# Nanobody mutants against a fungal peptidylprolyl isomerase

The target is a fungal peptidylprolyl isomerase: MRFLTLLTFIPAVALALDKPLDIARTHTVECTRKTQRGDTINVHYRGTLAADGSEFDASYNRGQPLSFVVGQGQVIKGWDEGLLDMCPGDKRTLTIQPEWAYGDRGVGPIPGGSVLVFETELVGIQGVKKDEL

The starting nanobody, numbered sequentially rather than by an antibody scheme: EVQLVESGGGLVQPGGSLRLSCAASGFSFRDYLGIGWVRRAPGKGEELVAYLNLVYGTTDYADSVKGRFTISADISKNTAYLQMNSLRVEDTAVYYCAKPGDLVSFMLDHWGQGTLVTVSS

A model of the two together, with the target as the first chain:
Amino acid sequence: MRFLTLLTFIPAVALALDKPLDIARTHTVECTRKTQRGDTINVHYRGTLAADGSEFDASYNRGQPLSFVVGQGQVIKGWDEGLLDMCPGDKRTLTIQPEWAYGDRGVGPIPGGSVLVFETELVGIQGVKKDEL
Amino acid sequence: EVQLVESGGGLVQPGGSLRLSCAASGFSFRDYLGIGWVRRAPGKGEELVAYLNLVYGTTDYADSVKGRFTISADISKNTAYLQMNSLRVEDTAVYYCAKPGDLVSFMLDHWGQGTLVTVSS
Repeated sequence: MRFLTLLTFIPAVALALDKPLDIARTHTVECTRKTQRGDTINVHYRGTLAADGSEFDASYNRGQPLSFVVGQGQVIKGWDEGLLDMCPGDKRTLTIQPEWAYGDRGVGPIPGGSVLVFETELVGIQGVKKDEL
Repeated sequence: EVQLVESGGGLVQPGGSLRLSCAASGFSFRDYLGIGWVRRAPGKGEELVAYLNLVYGTTDYADSVKGRFTISADISKNTAYLQMNSLRVEDTAVYYCAKPGDLVSFMLDHWGQGTLVTVSS
């Protein structure tokens, strides 16, 4: 006989999937206290469709940053993962596959299956003074 | 124009049941982020009661209502529901249907006008 029984652990390895998130650090600020799960953060953003570059939302058009608790499902998964380890003043471009955004169903002007591009700027972390950074 | 219109409130005895409805217009549950119920009791602040994440198909409930309240939606009618069972006096409040106000956050910041639920023996 033989060893045609390749002991495949494919199902277990599949649980350690590649993240459908690309992070481009477009501006980096030095600091010692970076964002972590559970922080309330203030973020400016501009969201565009990767397919044609069209803008679907931007905090700049409202004149104030979006505030939320990172890492707790208050935003899409690409944001909850992509906005960790940031210093106030950092800018990142997040390219997010539909699996960590809105999937196949779409949302308003965002078609189903859309890859999203977010230009983000960390404005601040609530409860953390700038002189402690 | 976005509107959320709540209905189904009223007077009920403790242990009773009510079903609240929220008719939505100006957007579709078929392609939106989520919908939820917030309540404001006399002398208390706002409490998120139930949330239906329409992107991921998940629900979340306040600890005070778990096992007693159920959020659901009928996509074809563009209507959300809150089934409230085993009602207690402490559930007395104005109940608001609410939705996210932007395309990124699931947080509820656009509310309907509310429907009063009174639980009294």

All structures and changes in binding here are computed predictions, unconfirmed by measurement.

## p.Asp31Tyr + p.Phe106Leu

Binder Asp31, in CDR1, shares a backbone hydrogen bond with target Gly108. Binder Phe106, in CDR3, shares one with target Gln74 and rests against Gln74, Val75 and Ile76. What happens when they become tyrosine and leucine?

Prediction: The mutant ranks lower than the starting design, which remains the parent. It cannot be placed reliably on the target, so its contacts are unknown, and neither mutation can be blamed alone.

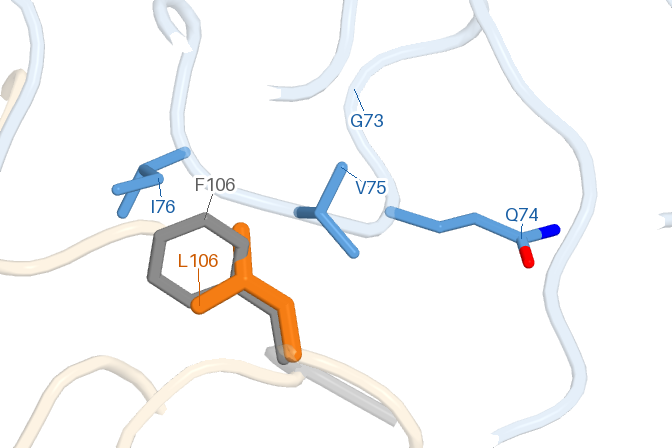
The p.Phe106Leu site, with the old side chain gray, the new one orange, and target Gly73, Gln74, Val75 and Ile76 blue. Each close-up shows one of several predicted models, with close polar atoms joined by dashes; the text follows the consensus of the predictions, so the two can differ.

## p.Tyr32Phe

In CDR1, binder Tyr32 hydrogen-bonds through its backbone to target Arg105. Does removing its hydroxyl group matter?

Prediction: Predicted affinity is higher, and this mutant becomes the parent. Phe32 only grazes target Val107. Elsewhere, binder Ser105 gains a hydrogen bond to the backbone of target Gln74, while binder Asp31 loses its bond to Gly108. The hydroxyl appears dispensable, though the local contacts do not explain the gain.

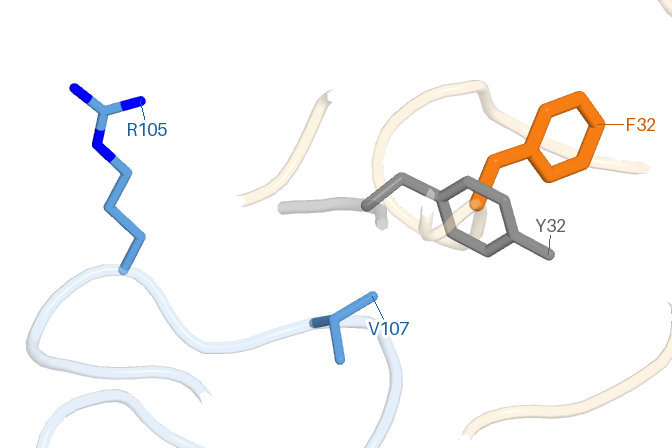
The p.Tyr32Phe site beside target Arg105 and Val107.

## p.Phe106Gln

Binder Phe106 lies along target Gln74, Val75 and Ile76, bonded backbone to backbone with Gln74. How does a polar glutamine compare?

Prediction: A large predicted loss leaves the parent in place. No dependable pose emerges. Glutamine could in principle make the same backbone bond, so the likely cost is the missing ring against the nonpolar valine and isoleucine.

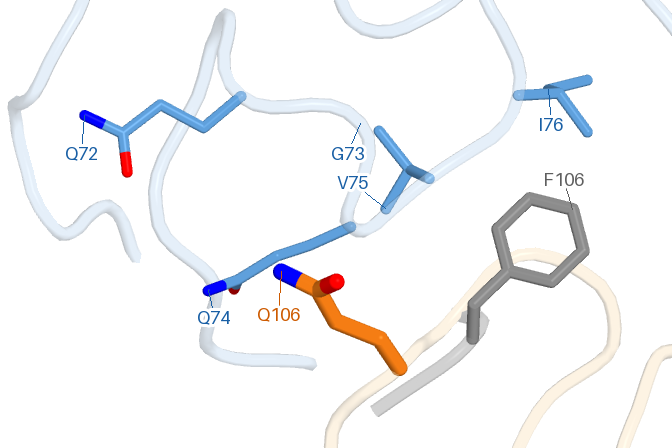
The p.Phe106Gln mutation laid onto the parent's pose, with target Gln72 through Ile76.

## p.Phe32Trp + p.Asp102Met

Binder Phe32 brushes target Val107, while binder Asp102, in CDR3, sits near another negative charge, target Asp57. What do tryptophan and methionine do in their places?

Prediction: The pair is superior by the score, and both mutations carry forward. Trp32 packs against target Val107 and makes a backbone hydrogen bond to Arg105, while Met102 lies against target Arg62 and Leu66. Binder Asp31 recovers its bond to Gly108, although binder Val104 loses target Leu66 and Val75, and binder Ser105 loses its bond to Gln74. Relief of charge repulsion and added packing are both plausible causes, but their shares cannot be separated.

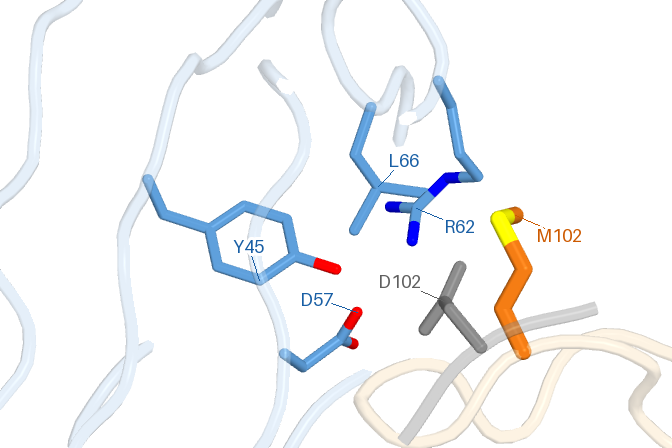
The p.Asp102Met site among target Tyr45, Asp57, Arg62 and Leu66.

## p.Asp31Glu

Binder Asp31 meets target Gly108 through a hydrogen bond between backbones. What follows if its side chain keeps the charge but grows by one carbon?

Prediction: The mutant ranks lower and is set aside. Glu31 keeps the same bond, so the contacts offer no explanation. The shorter aspartate may better suit the shape of the loop.

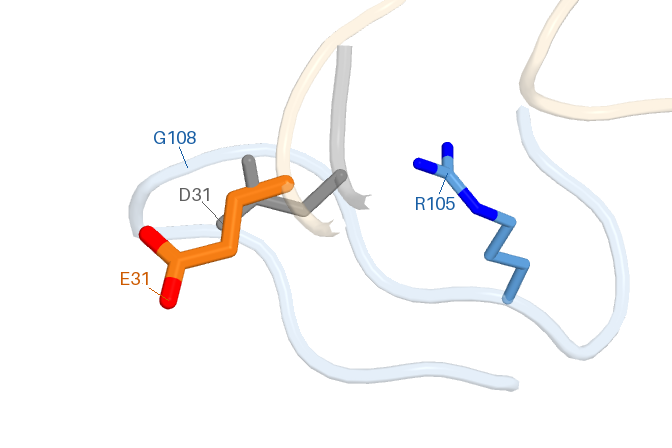
The p.Asp31Glu site near target Arg105 and Gly108.

## p.Val55Ile

In CDR2, binder Val55 rests on target Tyr102. How does isoleucine, also branched but one carbon larger, fare here?

Prediction: Predicted affinity is lower, so valine stays. Ile55 contacts target Arg105 and Val107 instead of Tyr102, and binder Val104 gains backbone hydrogen bonds to target Ile76 and Tyr102. Valine's fit against the aromatic ring may be worth more than these additions.

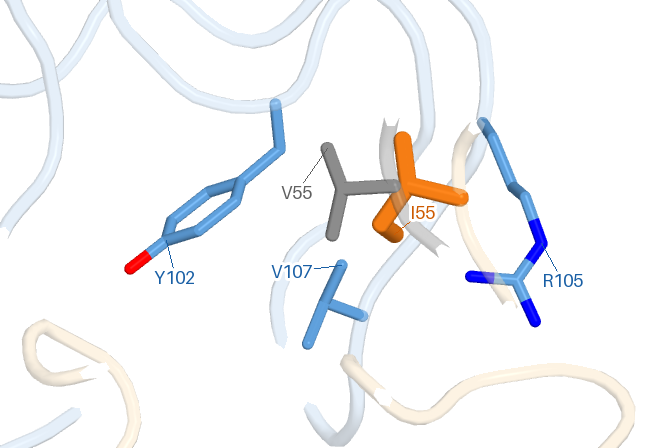
The p.Val55Ile site with target Tyr102, Arg105 and Val107.

## p.Val104Ile + p.Phe106Met

Binder Val104, in CDR3, touches target Tyr45 and Phe118, and binder Phe106 covers target Gln74 through Ile76. What is the effect of substituting isoleucine and methionine, both still nonpolar?

Prediction: This mutant is far inferior by the score, and the parent is kept. Its position on the target is uncertain. Hydrophobicity alone seems insufficient, with shape probably mattering at one or both sites.

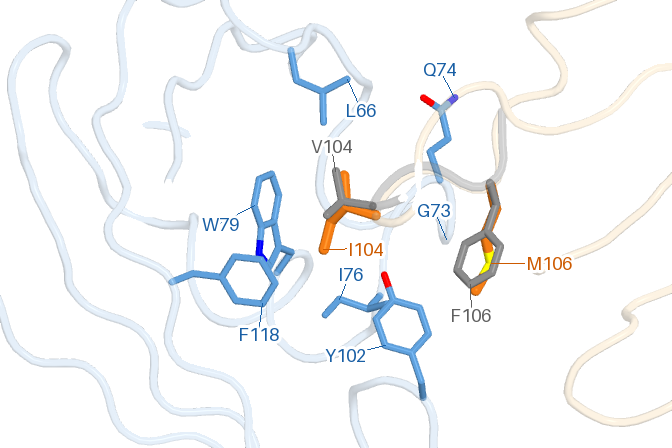
The p.Val104Ile + p.Phe106Met sites with target Leu66, Gln74, Ile76, Trp79 and Phe118.

## p.Leu103Tyr + p.Val104Leu

Binder Leu103, in CDR3, contacts target Phe56, Asp57, Val107, Pro109 and Ile110, and its backbone bonds to Tyr102. Its neighbour Val104 meets target Tyr45 and Phe118. What if they grow to tyrosine and leucine?

Prediction: The result is a predicted loss, and neither mutation is retained. Tyr103 keeps leucine's contacts and adds a hydrogen bond to the backbone of target Phe56. Leu104 additionally reaches target Leu66 and Trp79, while binder Met102 loses Arg62. The extra bulk may bring strain, or burying a hydroxyl may cost more than its bond returns.

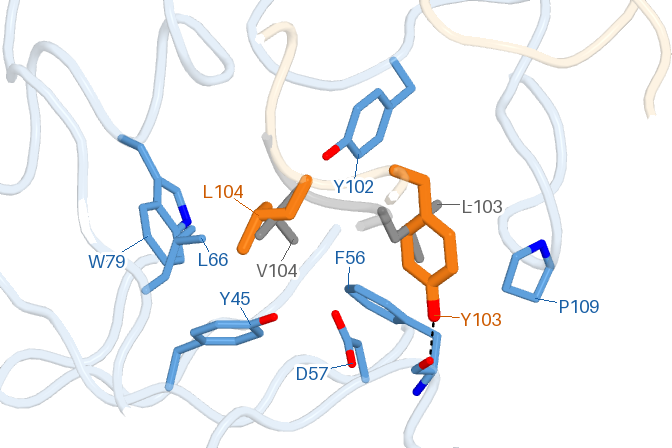
The p.Leu103Tyr + p.Val104Leu sites with target Tyr45, Phe56, Asp57, Leu66 and Trp79.

## p.Leu33Pro + p.Leu103Asp

Binder Leu33, in CDR1, leans on target Tyr102 and Val107. Binder Leu103 occupies a largely nonpolar patch that also includes target Asp57. How do proline at 33 and aspartate at 103 compare?

Prediction: The mutant ranks far lower and gives no trustworthy pose, so the parent stands. Proline may distort CDR1, and aspartate may be repelled by target Asp57. Either could account for the result.

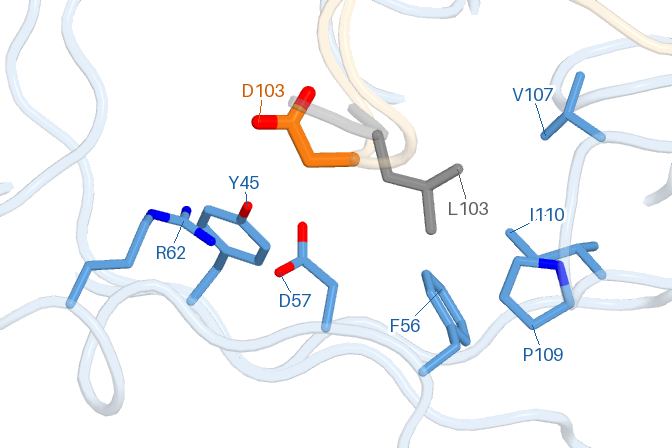
The p.Leu103Asp site among target Phe56, Asp57, Val107, Pro109 and Ile110.

## p.Asp31Tyr

The parent's Asp31 still shares its backbone hydrogen bond with target Gly108. What does tyrosine do here as a single mutation?

Prediction: Predicted affinity is much lower, and aspartate remains. The backbone bond survives, but binder Trp32 loses target Val107, and binder Leu103 loses target Phe56 and Val107. The ring seems to disturb packing beyond its own site. Together with the glutamate result, this suggests that position 31 prefers a short side chain.

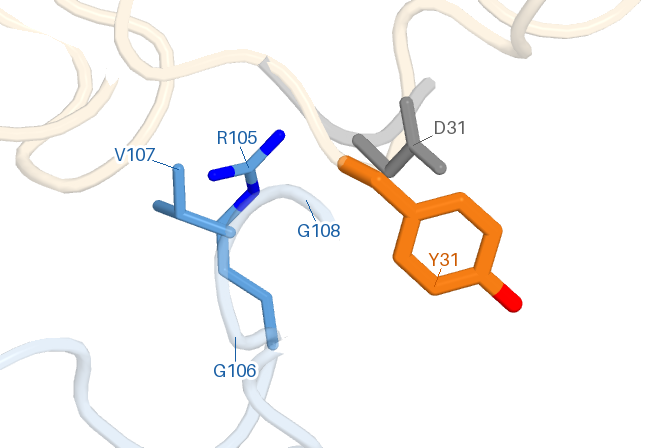
The p.Asp31Tyr site alongside target Arg105 through Gly108.

## p.Leu103Asp + p.Met107Leu

Binder Leu103 touches target Asp57 and several nonpolar residues, including Val107 and Pro109. Farther along CDR3, Met107 lies against target Phe68 and Gln74. What comes of pairing aspartate at 103 with leucine at 107?

Prediction: There is a large predicted loss, and the parent is unchanged. The complex cannot be modelled with confidence. Both mutants carrying Asp103 fare badly, which casts suspicion on that charge, but neither isolates it.

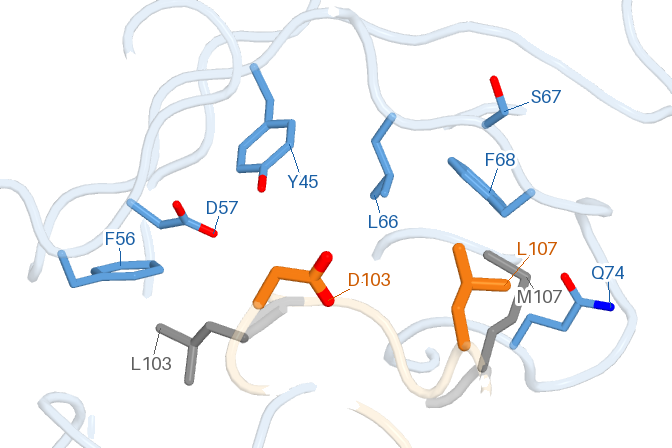
The p.Leu103Asp + p.Met107Leu sites with target Phe56, Asp57, Phe68 and Gln74.

## p.Leu33Lys + p.Phe106Arg

Binder Leu33 contacts target Tyr102 and Val107, while binder Phe106 contacts target Gln74, Val75 and Ile76. How do the long, positively charged lysine and arginine perform in their places?

Prediction: By the score the mutant is far inferior, and it is dropped. There is no reliable pose to inspect. A reasonable inference is that these mostly nonpolar surfaces cannot repay the cost of stripping water from a charge.

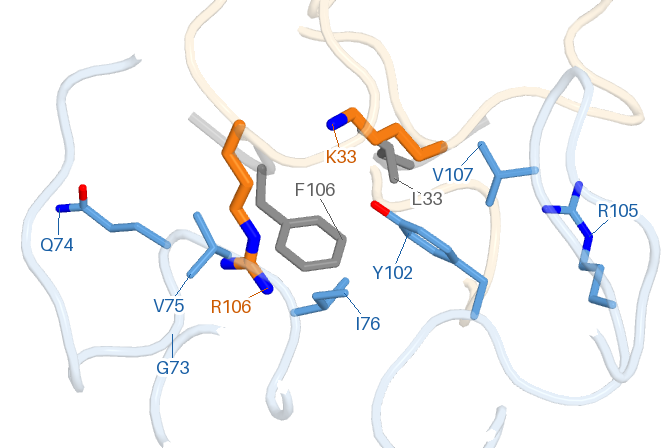
The p.Leu33Lys + p.Phe106Arg sites with target Gln74, Val75, Ile76, Tyr102 and Val107.

## p.Leu33Asp

Binder Leu33 sits against target Tyr102 and Val107, with target Arg105 nearby. What does a negatively charged aspartate do in this setting?

Prediction: It ranks far lower, so leucine is kept. Although the mutant's placement is unresolved, this single mutation shows that position 33 matters in its own right. Lost nonpolar packing is the likely cause, consistent with the mutants carrying proline or lysine there.

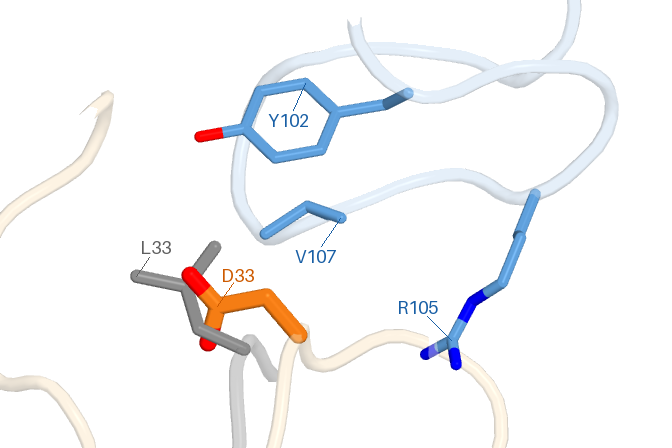
The p.Leu33Asp site beside target Tyr102, Arg105 and Val107.

## p.Trp32Ile + p.Tyr56Phe

Binder Trp32 packs against target Val107 and bonds through its backbone to Arg105. In CDR2, binder Tyr56 hydrogen-bonds to the backbone of target Ala101. What happens with isoleucine at 32 and phenylalanine at 56?

Prediction: A predicted gain makes this mutant the parent. Ile32 only skims target Arg105 and Val107, and binder Phe56 settles against target Gly103. The backbone bond to target Gly108 passes from binder Asp31, which now packs there, to binder Arg30, which gives up its bond to Arg105. Binder Val104 gains a backbone bond to target Ile76, while binder Leu103 loses target Phe56. The loops may seat more comfortably overall, but neither mutation can take sole credit.

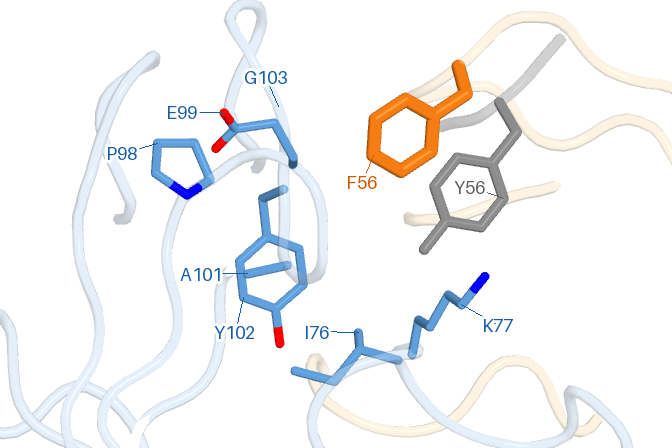
The p.Tyr56Phe site with target Pro98, Glu99, Ala101, Tyr102 and Gly103.

## p.Leu103Val + p.Val104Trp

Binder Leu103 now contacts target Val107 and Pro109, with a backbone bond to Tyr102. Binder Val104 sits among target Tyr45, Trp79 and Phe118, with a backbone bond to Ile76. What if the first shrinks to valine and the second grows to tryptophan?

Prediction: Predicted affinity is far lower, and the parent is retained. No convincing bound arrangement is found. Tryptophan may overfill the aromatic pocket, and valine at 103 may fall short of leucine's partners.

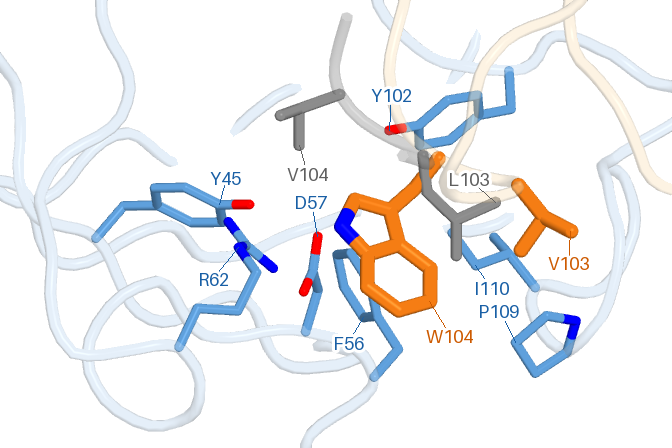
The p.Leu103Val + p.Val104Trp mutations laid onto the parent's pose, with target Tyr45, Phe56, Asp57, Tyr102 and Pro109.

## The resulting design and what the target wants

The best design overall carries p.Tyr32Ile + p.Tyr56Phe + p.Asp102Met. It ranks far higher than the start, and its interface is predicted with moderate confidence.

Its sequence: EVQLVESGGGLVQPGGSLRLSCAASGFSFRDILGIGWVRRAPGKGEELVAYLNLVFGTTDYADSVKGRFTISADISKNTAYLQMNSLRVEDTAVYYCAKPGMLVSFMLDHWGQGTLVTVSS

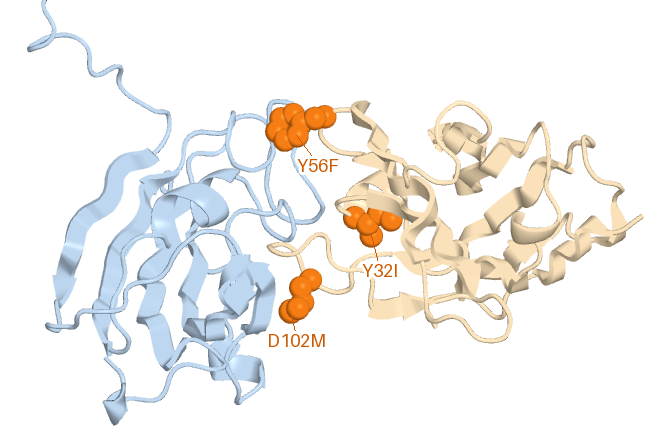
The whole final complex, with the target pale blue, the binder pale orange, and side chains that differ from the start as orange spheres.

The predictions favor a largely nonpolar CDR3 with closely fitted side chains. Binder Leu103 lies against target Val107 and Pro109, a compact Val104 sits among target Tyr45, Trp79 and Phe118, and an aromatic Phe106 covers target Gln74 through Ile76. All three also make backbone hydrogen bonds, and binder Ser105 bonds to the backbone of target Gln74. On either side, binder Met102 and Met107 offer uncharged surfaces to target Leu66 and Phe68, respectively.

In the binder's other loops, they favor a short aspartate at 31, with leucine at 33 and valine at 55 against target Tyr102. Position 32 accepts several nonpolar side chains, and phenylalanine suits 56, at least alongside Ile32.

The predictions disfavor larger residues at binder positions 31 and 55, a charge at 33, and a polar side chain at 106. On the less certain evidence of paired mutations, they also argue against extra bulk at 104 and against negative charge at 102 or 103, close to target Asp57.